The target is a cell-wall binding lipoprotein from Bacillaceae.

Target sequence: MHMGGCFVKKMKYIVTMSLVLLLSACSFGETTEEKLSNILTEIYQSESDYRDVQSELNDTEKKEQANFQSMMELTKDQKEELTKQVDETAKLLDKRLELVKKESASIKKASEKMADIETLISNTKDESEKDNLKKMEEAFKNRYTAYGALTEQYNTLANLQDELYNMLVTDDAEVKEIQDKVEQVNEQNELVQKAVDKFNELTTQLNQVKEAVFASFQKGDK

Starting minibinder sequence: MSDDDLSPELRRYVESLAKELVEENKDDPEILEIASEQFEKLKERLKEVVRKGSEDAEEEIEYILIMMVMLVNLGTLVVSSKLKKKGS

Here is the predicted structure of the unmutated complex.
């Protein structure tokens, strides 16, 4: 059968009369579930850099720790080598902060898709579906807020570590000053760990809410 | 050879740092072993510097103590978010 698709322009007049019937059929077009699935796919794609940097971020942190370990073997007479290794460690710190910026940009791009979720909610007539979408939106926002708090804690930790590394090459740094800074670094590291735990908990909750929302569409279709 | 070469005050401080090193790194046995080995090397260097008593001994002692303090932090220096969970 010839498709006749090349007549689309000339069918505007016929489409007007048929459009009344097609509008009725188009009311059965893309479902709320299909619209949500498309938005979630876009969010997933927007988070690709967030997913992709995790290995390199971890590797960069391990290299920084290894450099720190090597510095502890240097003697006082090796001040030139200590200064060189402090510089290399600071470069690794800068690199991991750049990776966090790439990670953050990915999360920010994903979070901007919340506007599409809000539009879907406002256009959803079924109250049960609307309530489920609102629960999902809240779970997304909670996760993104926790990510922001995590990166704030991480950046504060990095600043303290940079200060600590620079104190090692300062001739007038005293043991007590170093000890106080080490304590600040340790305390901040605990805050970062708690922020990671919170973020991971909210990611788990978001994934559970997504599953529940899609399950609710299946039950409603029956 | 023994901690007897150190003054009572310095010995107590070094012993307190050793305890902190174990506590701060106990959850990572590989790091704990590495940090402990390096700490013992620094401790032997400290004893030698004190025994010699050269003109720059105080500066060398301070440097060694700074390195010991830094070793306490070896396992906690940087923590990646270890497993930031992926949205499914």
């Amino acid at each position: 059968m010839h498709m006749g698709g090349c007549f689309v322009k000339k069918m505007k007049y016929i489409v007007t009369m048929s459009l009344v019937l097609l509008l009725s059929a188009c009311s059965f077009g893309e479902t709320t579930e299909e619209k949500l699935s498309n938005i979630l796919t876009e969010i997933y794609q927007s988070e690709s850099d967030y997913r992709d940097v995790q290995s390199e971020l971890n590797d960069t942190e391990k290299k920084e720790q290894a450099n720190f370990q090597s510095m502890m073997e240097l003697t006082k007479d090796q001040k030139e080598e200590l200064t060189k290794q402090v510089d290399e460690t600071a470069k690794l710190l800068d690199k991991r902060l750049e990776l966090v910026k790439k990670e953050s940009a990915s999360i920010k791009k994903a979070s901007e898709k919340m506007a599409d979720i809000e539009t879907l909610i406002s256009n959803t007539k079924d109250e049960s579906e609307k309530d489920n979408l609102k629960k999902m939106e809240e779970a997304f926002k909670n996760r993104y807020t926790a990510y922001g708090a995590l990166t704030e804690q991480y950046n504060t930790l990095a600043n303290l570590q940079d200060e600590l590394y620079n104190m090692l090459v300062t001739d007038d740094a005293e043991v007590k000053e170093i000890q106080d800074k080490v304590e600040q670094v340790n305390e901040q590291n605990e805050l970062v760990q708690k922020a990671v735990d919170k973020f991971n908990e909210l990611t788990t909750q978001l994934n559970q809410v997504k599953e529940a929302v899609f399950a609710s569409f299946q039950k409603g279709d029956k | 050879m023994s901690d007897d070469d150190l003054s009572p005050e310095l010995r107590r401080y070094v012993e307190s740092l050793a305890k902190e090193l174990v506590e701060e790194n106990k959850d990572d046995p590989e790091i704990l072993e590495i940090a402990s080995e390096q700490f013992e090397k620094l401790k032997e260097r400290l004893k030698e510097v004190v025994r010699k008593g050269s003109e720059d001994a105080e500066e060398e002692i301070e440097y060694i103590l700074i390195m010991m303090v830094m070793l306490v932090n070896l396992g906690t220096l940087v923590v990646s978010s270890k497993l930031k969970k992926k949205g499914s």

All structures and binding outcomes here are computed predictions, and none has been checked by experiment.

Round 1 makes two mutations in the binder's third helix, L71->F and L74->I. L71 rests on target M72, and binder L74 lies against target Q65, F68 and Q69. The pair is predicted to diminish binding, so the starting design remains the current lead. F71 adds a contact with target Q69, and I74 keeps the leucine's partners. The larger ring may crowd Q69, or the beta-branched isoleucine may suit this helical site poorly, but the effects cannot be separated.

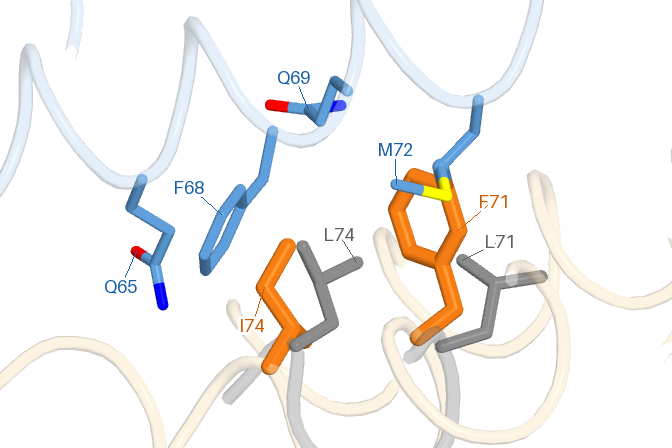
L71->F and L74->I, with old side chains gray, new ones orange, and target Q65, F68, Q69 and M72 blue. Dashes in these pictures mark polar contacts in a single prediction; the text follows the consensus of the predictions, so the two can differ.

Round 2 tries S88->N at the binder's C-terminus, where the serine hydrogen-bonds to target N207. Predicted binding is about the same, and the serine stays. N88 bonds through its backbone to target N207 and K210 but loses the side-chain bond, probably an even trade.

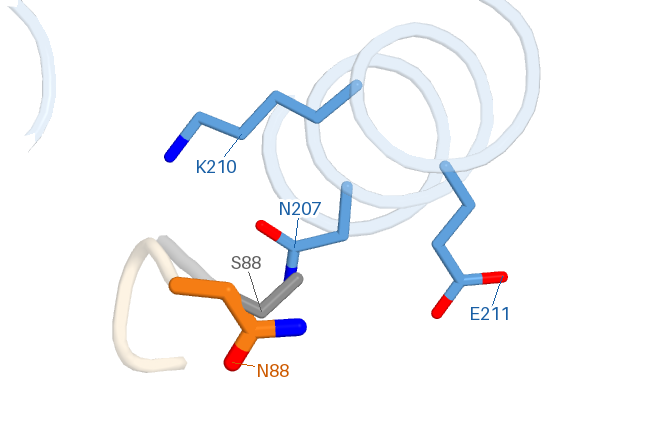
S88->N beside target N207, K210 and E211.

Round 3 introduces M70->W in helix 3, where the methionine sits among target F68, M72, L164, L168 and I178. This design is predicted to bind worse and is dropped. The tryptophan reaches target Y165 but leaves I178. A flexible methionine likely follows this hydrophobic patch better than a large, rigid ring.

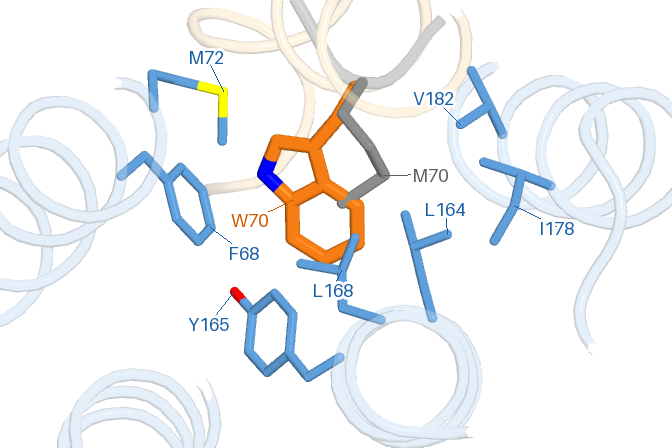
M70->W among target F68, M72, L164, Y165, L168 and I178.

Round 4 applies L74->F to the binder leucine facing target Q65, F68 and Q69. The mutation is predicted to boost binding and enters the current lead. F74 has the same partners, while binder V72 and N73 gain contacts with target V182 and V185, respectively. The benefit may come from a small resettling of the helix.

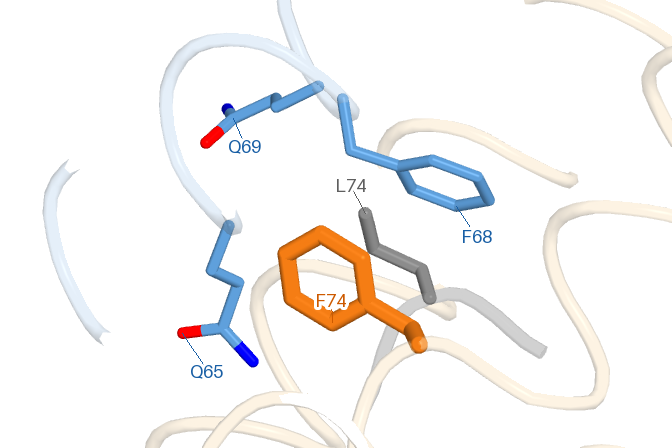
L74->F against target Q65, F68 and Q69.

Round 5 tests V79->I in the binder's tail, the loop after helix 3. The valine touches target Y154 and V192, and its backbone hydrogen-bonds to target E61. The variant is predicted to bind worse, so the current lead stands. I79 exchanges target V192 for L157 and loses the bond to E61, suggesting that in this setting the extra methyl group displaces the loop.

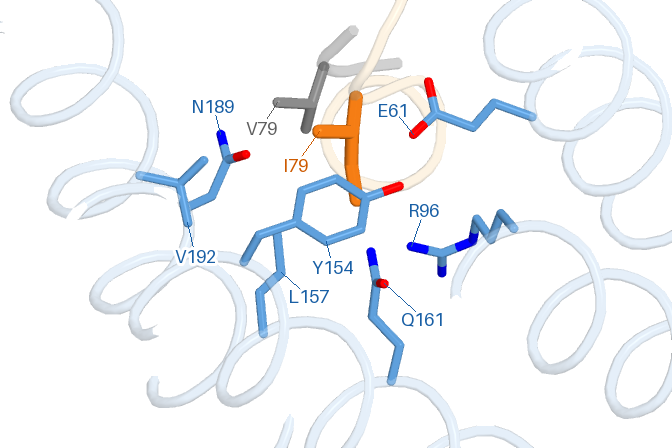
V79->I near target E61, Y154, L157 and V192.

Round 6 combines M67->I and F74->H in helix 3. M67 touches target M72, and F74 covers target Q65, F68 and Q69. Together they are predicted to diminish binding sharply, and neither is kept. I67 still meets M72. H74 hydrogen-bonds to Q69 and touches M72, giving up F68 and the backbone bond to Q65. Losing that bond may unseat the end of the helix, though the isoleucine could also contribute.

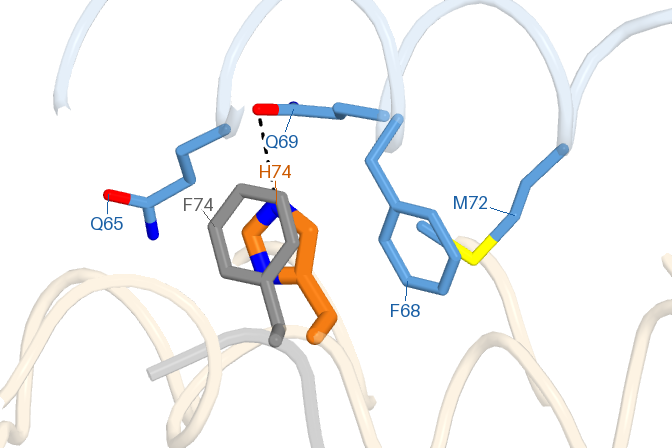
F74->H with target Q65, F68, Q69 and M72.

Round 7 reverses a charge in binder helix 1 with E24->R, at a residue that leans on target N186. The result is predicted to bind worse, and the glutamate is retained. R24 still touches N186, so the local contacts do not explain the loss. Farther away, binder K82 approaches the like charge of target K62 and binder T76 loses a hydrogen bond to target Q161, either of which may matter.

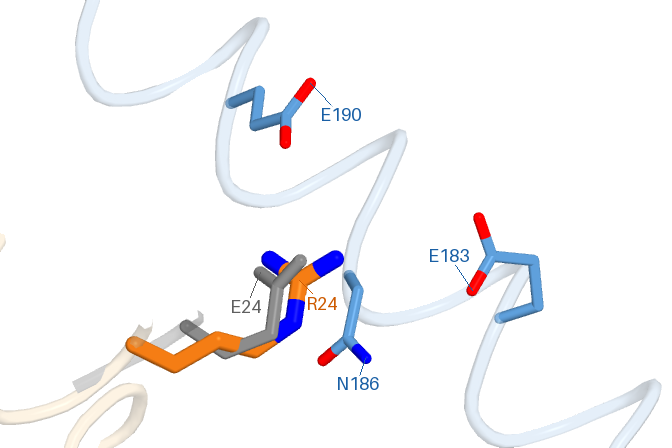
E24->R near target E183, N186 and E190.

Round 8 pairs V72->I with V79->I. Binder V72, in helix 3, contacts target V182, while V79 lies against target Y154 and V192. The combination is predicted to boost binding and becomes the current lead. Both isoleucines keep the valines' partners, and this time the backbone bond from position 79 to target E61 survives. Since V79->I alone is unfavorable, I72 makes the difference, perhaps by filling more space against V182 and positioning the tail to accept I79.

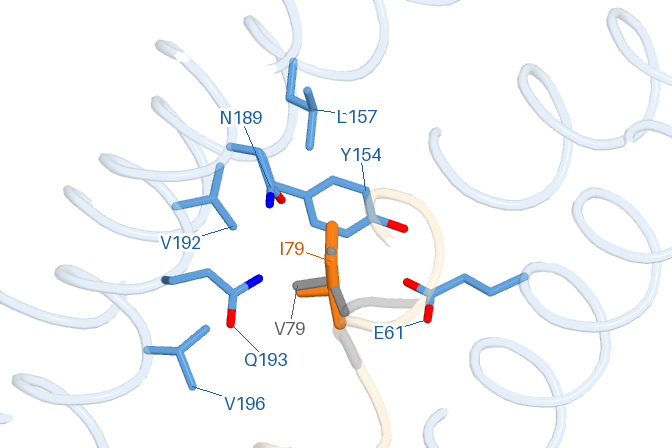
V79->I among target E61, Y154, L157, V192 and V196.

Round 9 brings in two polar residues, F74->S and V78->N. The phenylalanine lies across target Q65, F68 and Q69, whereas the tail valine only grazes target E61 and Q65. This design is predicted to bind better, and both mutations carry forward. S74 keeps the backbone bond to Q65 and adds a hydrogen bond to Q69, while N78 makes little contact. In binder helix 2, I31 and I34 now reach target Q65 and Q69, respectively. A small residue at 74 may let that helix move closer, although neither mutation is tested alone.

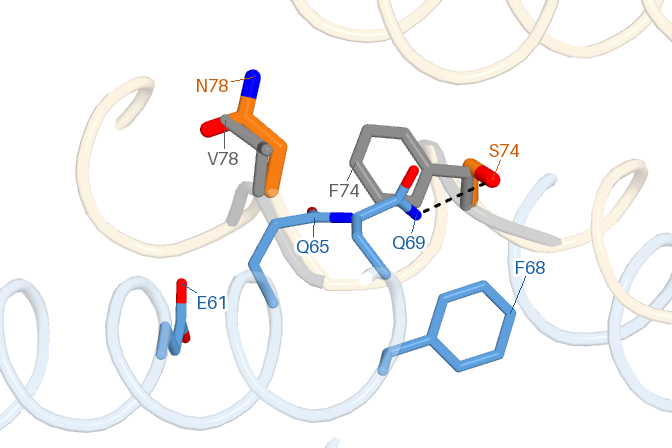
F74->S and V78->N beside target E61, Q65, F68 and Q69.

Round 10 makes E24->Q in helix 1 and R45->W in helix 2. E24 touches target N186 near the like-charged E190, and R45 only brushes target E73, L74 and T75. Predicted binding hardly moves, leaving the current lead in place. Q24 keeps the N186 contact without the repulsion, and W45 settles on target T75. Both changes may be too peripheral to count for much.

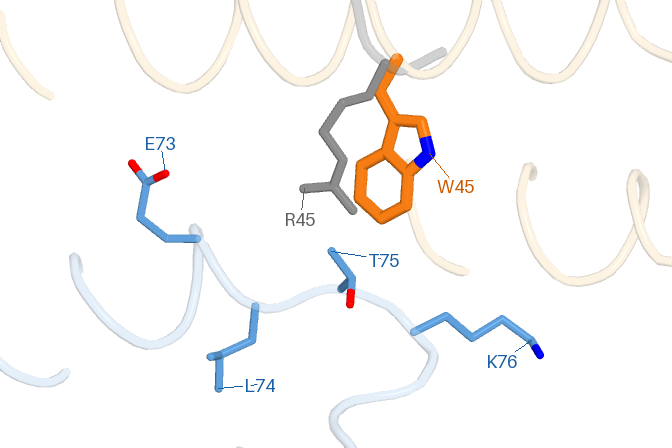
R45->W next to target E73, L74, T75 and K76.

Round 11 tries L71->R in helix 3 with K86->L in the tail. L71 sits on target M72, and the backbone of K86 bonds to target N207. The design is predicted to bind far worse and is discarded. R71 still meets M72, and L86 moves against target E47, F140, R143 and L206, but binder I31, I34 and Q38 lose contacts with target Q65 and Q69. A charge beside the hydrophobic M72 plausibly disturbs helix 2, though the rearranged tail may share the blame.

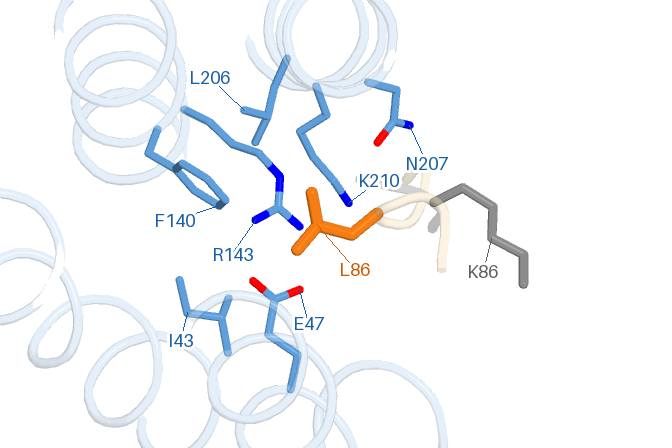
K86->L among target E47, F140, R143, L206 and N207.

Round 12 changes neighboring tail residues with K85->L and G87->Y. K85 touches target Q54, while the glycine skims the target around R143 and L206. No real change in binding is predicted, and neither mutation is adopted. L85 adds target Y50 and F199, and Y87 hydrogen-bonds to target E47 while lying against F140, R143 and L206. Hydrogen bonds lost at binder N73 and K84 may offset these gains.

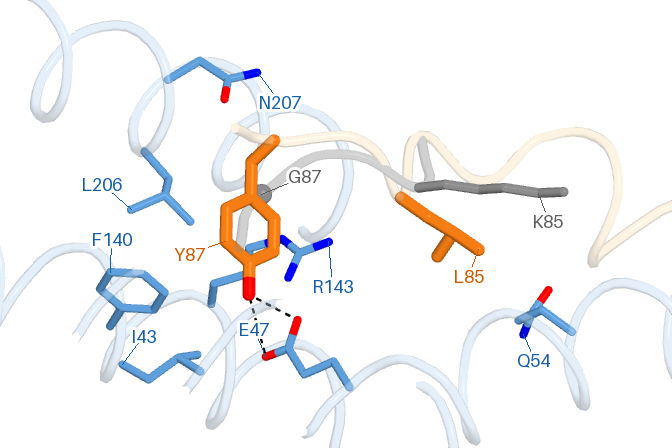
K85->L and G87->Y with target E47, Q54, F140, R143 and L206.

Round 13 tests K86->R, at the tail lysine whose backbone bonds to target N207. The variant is predicted to bind about as well as the current lead, which stays. R86 forms a salt bridge with target E47 and touches F140, R143 and L206. It also sits close to the positive charges of target R143 and K210, which may cancel the benefit.

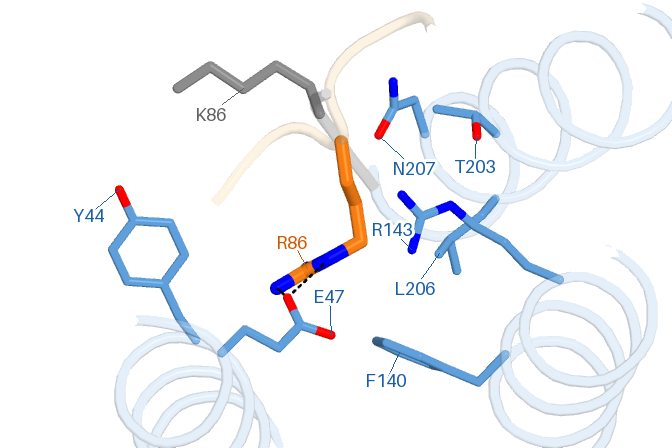
K86->R near target E47, F140, R143, L206 and N207.

Round 14 makes N73->M and T76->S in helix 3. N73 contacts target V182, V185 and N186, and T76 hydrogen-bonds to target Q161 while touching V185 and N189. The pair is predicted to leave binding essentially unchanged and is set aside. M73 turns toward target F68, Q161 and L164, and S76 keeps Q161 and N189. New hydrophobic packing seems to roughly replace the asparagine's hydrogen bonds.

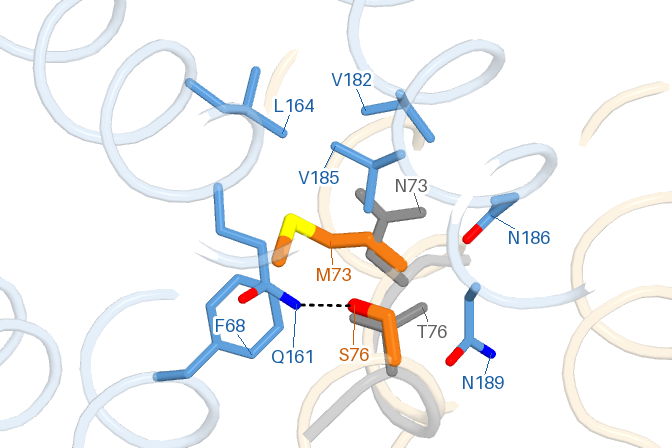
N73->M and T76->S among target F68, Q161, L164, V182, N186 and N189.

Round 15 shortens a tail side chain with K86->S, where the lysine holds target N207 through its backbone. Predicted binding stays level, and so the current lead is kept. S86 hydrogen-bonds to target K210 instead. With serine and arginine both tolerated, the lysine side chain probably contributes little.

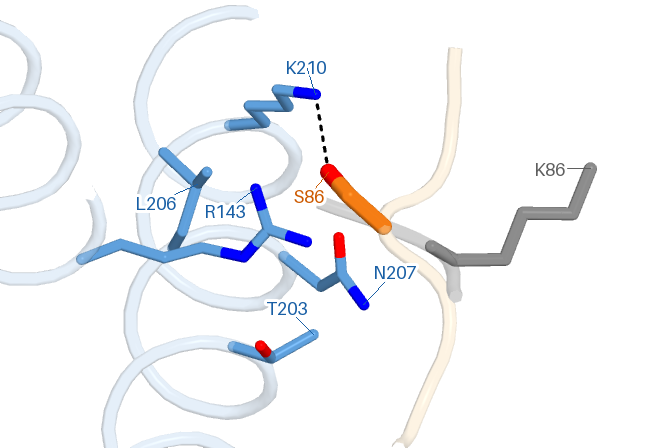
K86->S beside target R143, L206, N207 and K210.

Round 16 combines E62->K in helix 3 with S88->F at the tail's tip. E62 touches target V175, and the backbone of S88 bonds to target K210. The design is predicted to bind much as before, and neither mutation is taken up. Binder K62 forms a salt bridge with target E174, and F88 nestles among target I43, Y44, E47, F140 and L206. The contacts do not show why this brings no gain, though pinning down a flexible terminus may carry a cost.

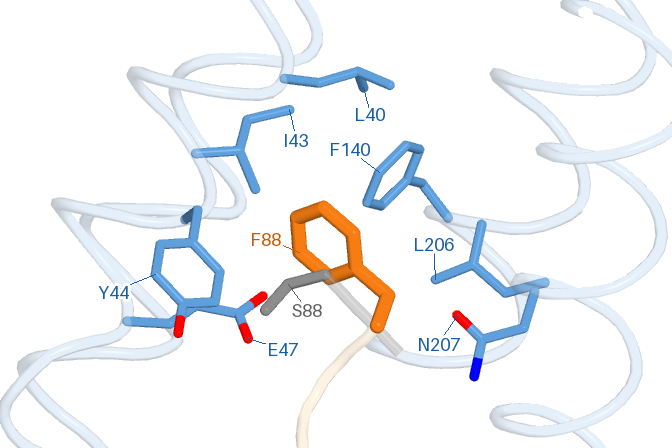
S88->F among target I43, Y44, E47, F140 and L206.

The best design is the one from round 9, which differs from the start by V72->I, L74->S, V78->N and V79->I. It is predicted to bind far better than the starting design, and its interface is modelled with confidence.

Final sequence: MSDDDLSPELRRYVESLAKELVEENKDDPEILEIASEQFEKLKERLKEVVRKGSEDAEEEIEYILIMMVMLINSGTLNISSKLKKKGS

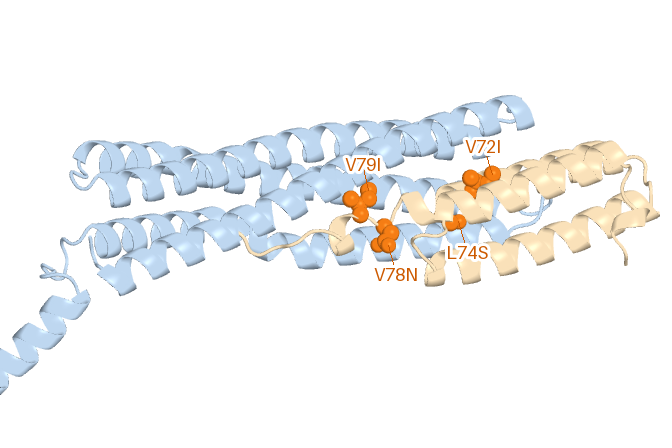
The final complex, with the target pale blue, the binder pale orange, and side chains that differ from the start as orange spheres.

On this target, the predictions favor a binder helix with a face of medium-sized hydrophobic side chains. Binder L65, I66, V69 and I72 cover target V175, I178 and V182, while binder M67, M70 and L71 cover the patch around target M72 and L168. Polar contacts border this core, joining binder Y13 to target Q179, binder E59 to target K76, and binder T76 to target Q161. At binder position 74, phenylalanine is favored over leucine, and serine, introduced with N78, does better still. Both preserve the backbone bond to target Q65, and the serine design also brings binder I31 and I34 onto the target.

In the tail, the predictions favor a branched hydrophobic residue at 79 that meets target Y154 and V192 while keeping its backbone bond to target E61, with isoleucine favored only alongside I72. Extra contacts from binder positions 85 to 88 bring no predicted gain. The mutations to avoid are M70->W, E24->R and V79->I on its own, along with L71->F paired with L74->I. The largest predicted losses come from M67->I with F74->H and from L71->R with K86->L, pairs that each put a sizeable polar or charged side chain against target M72.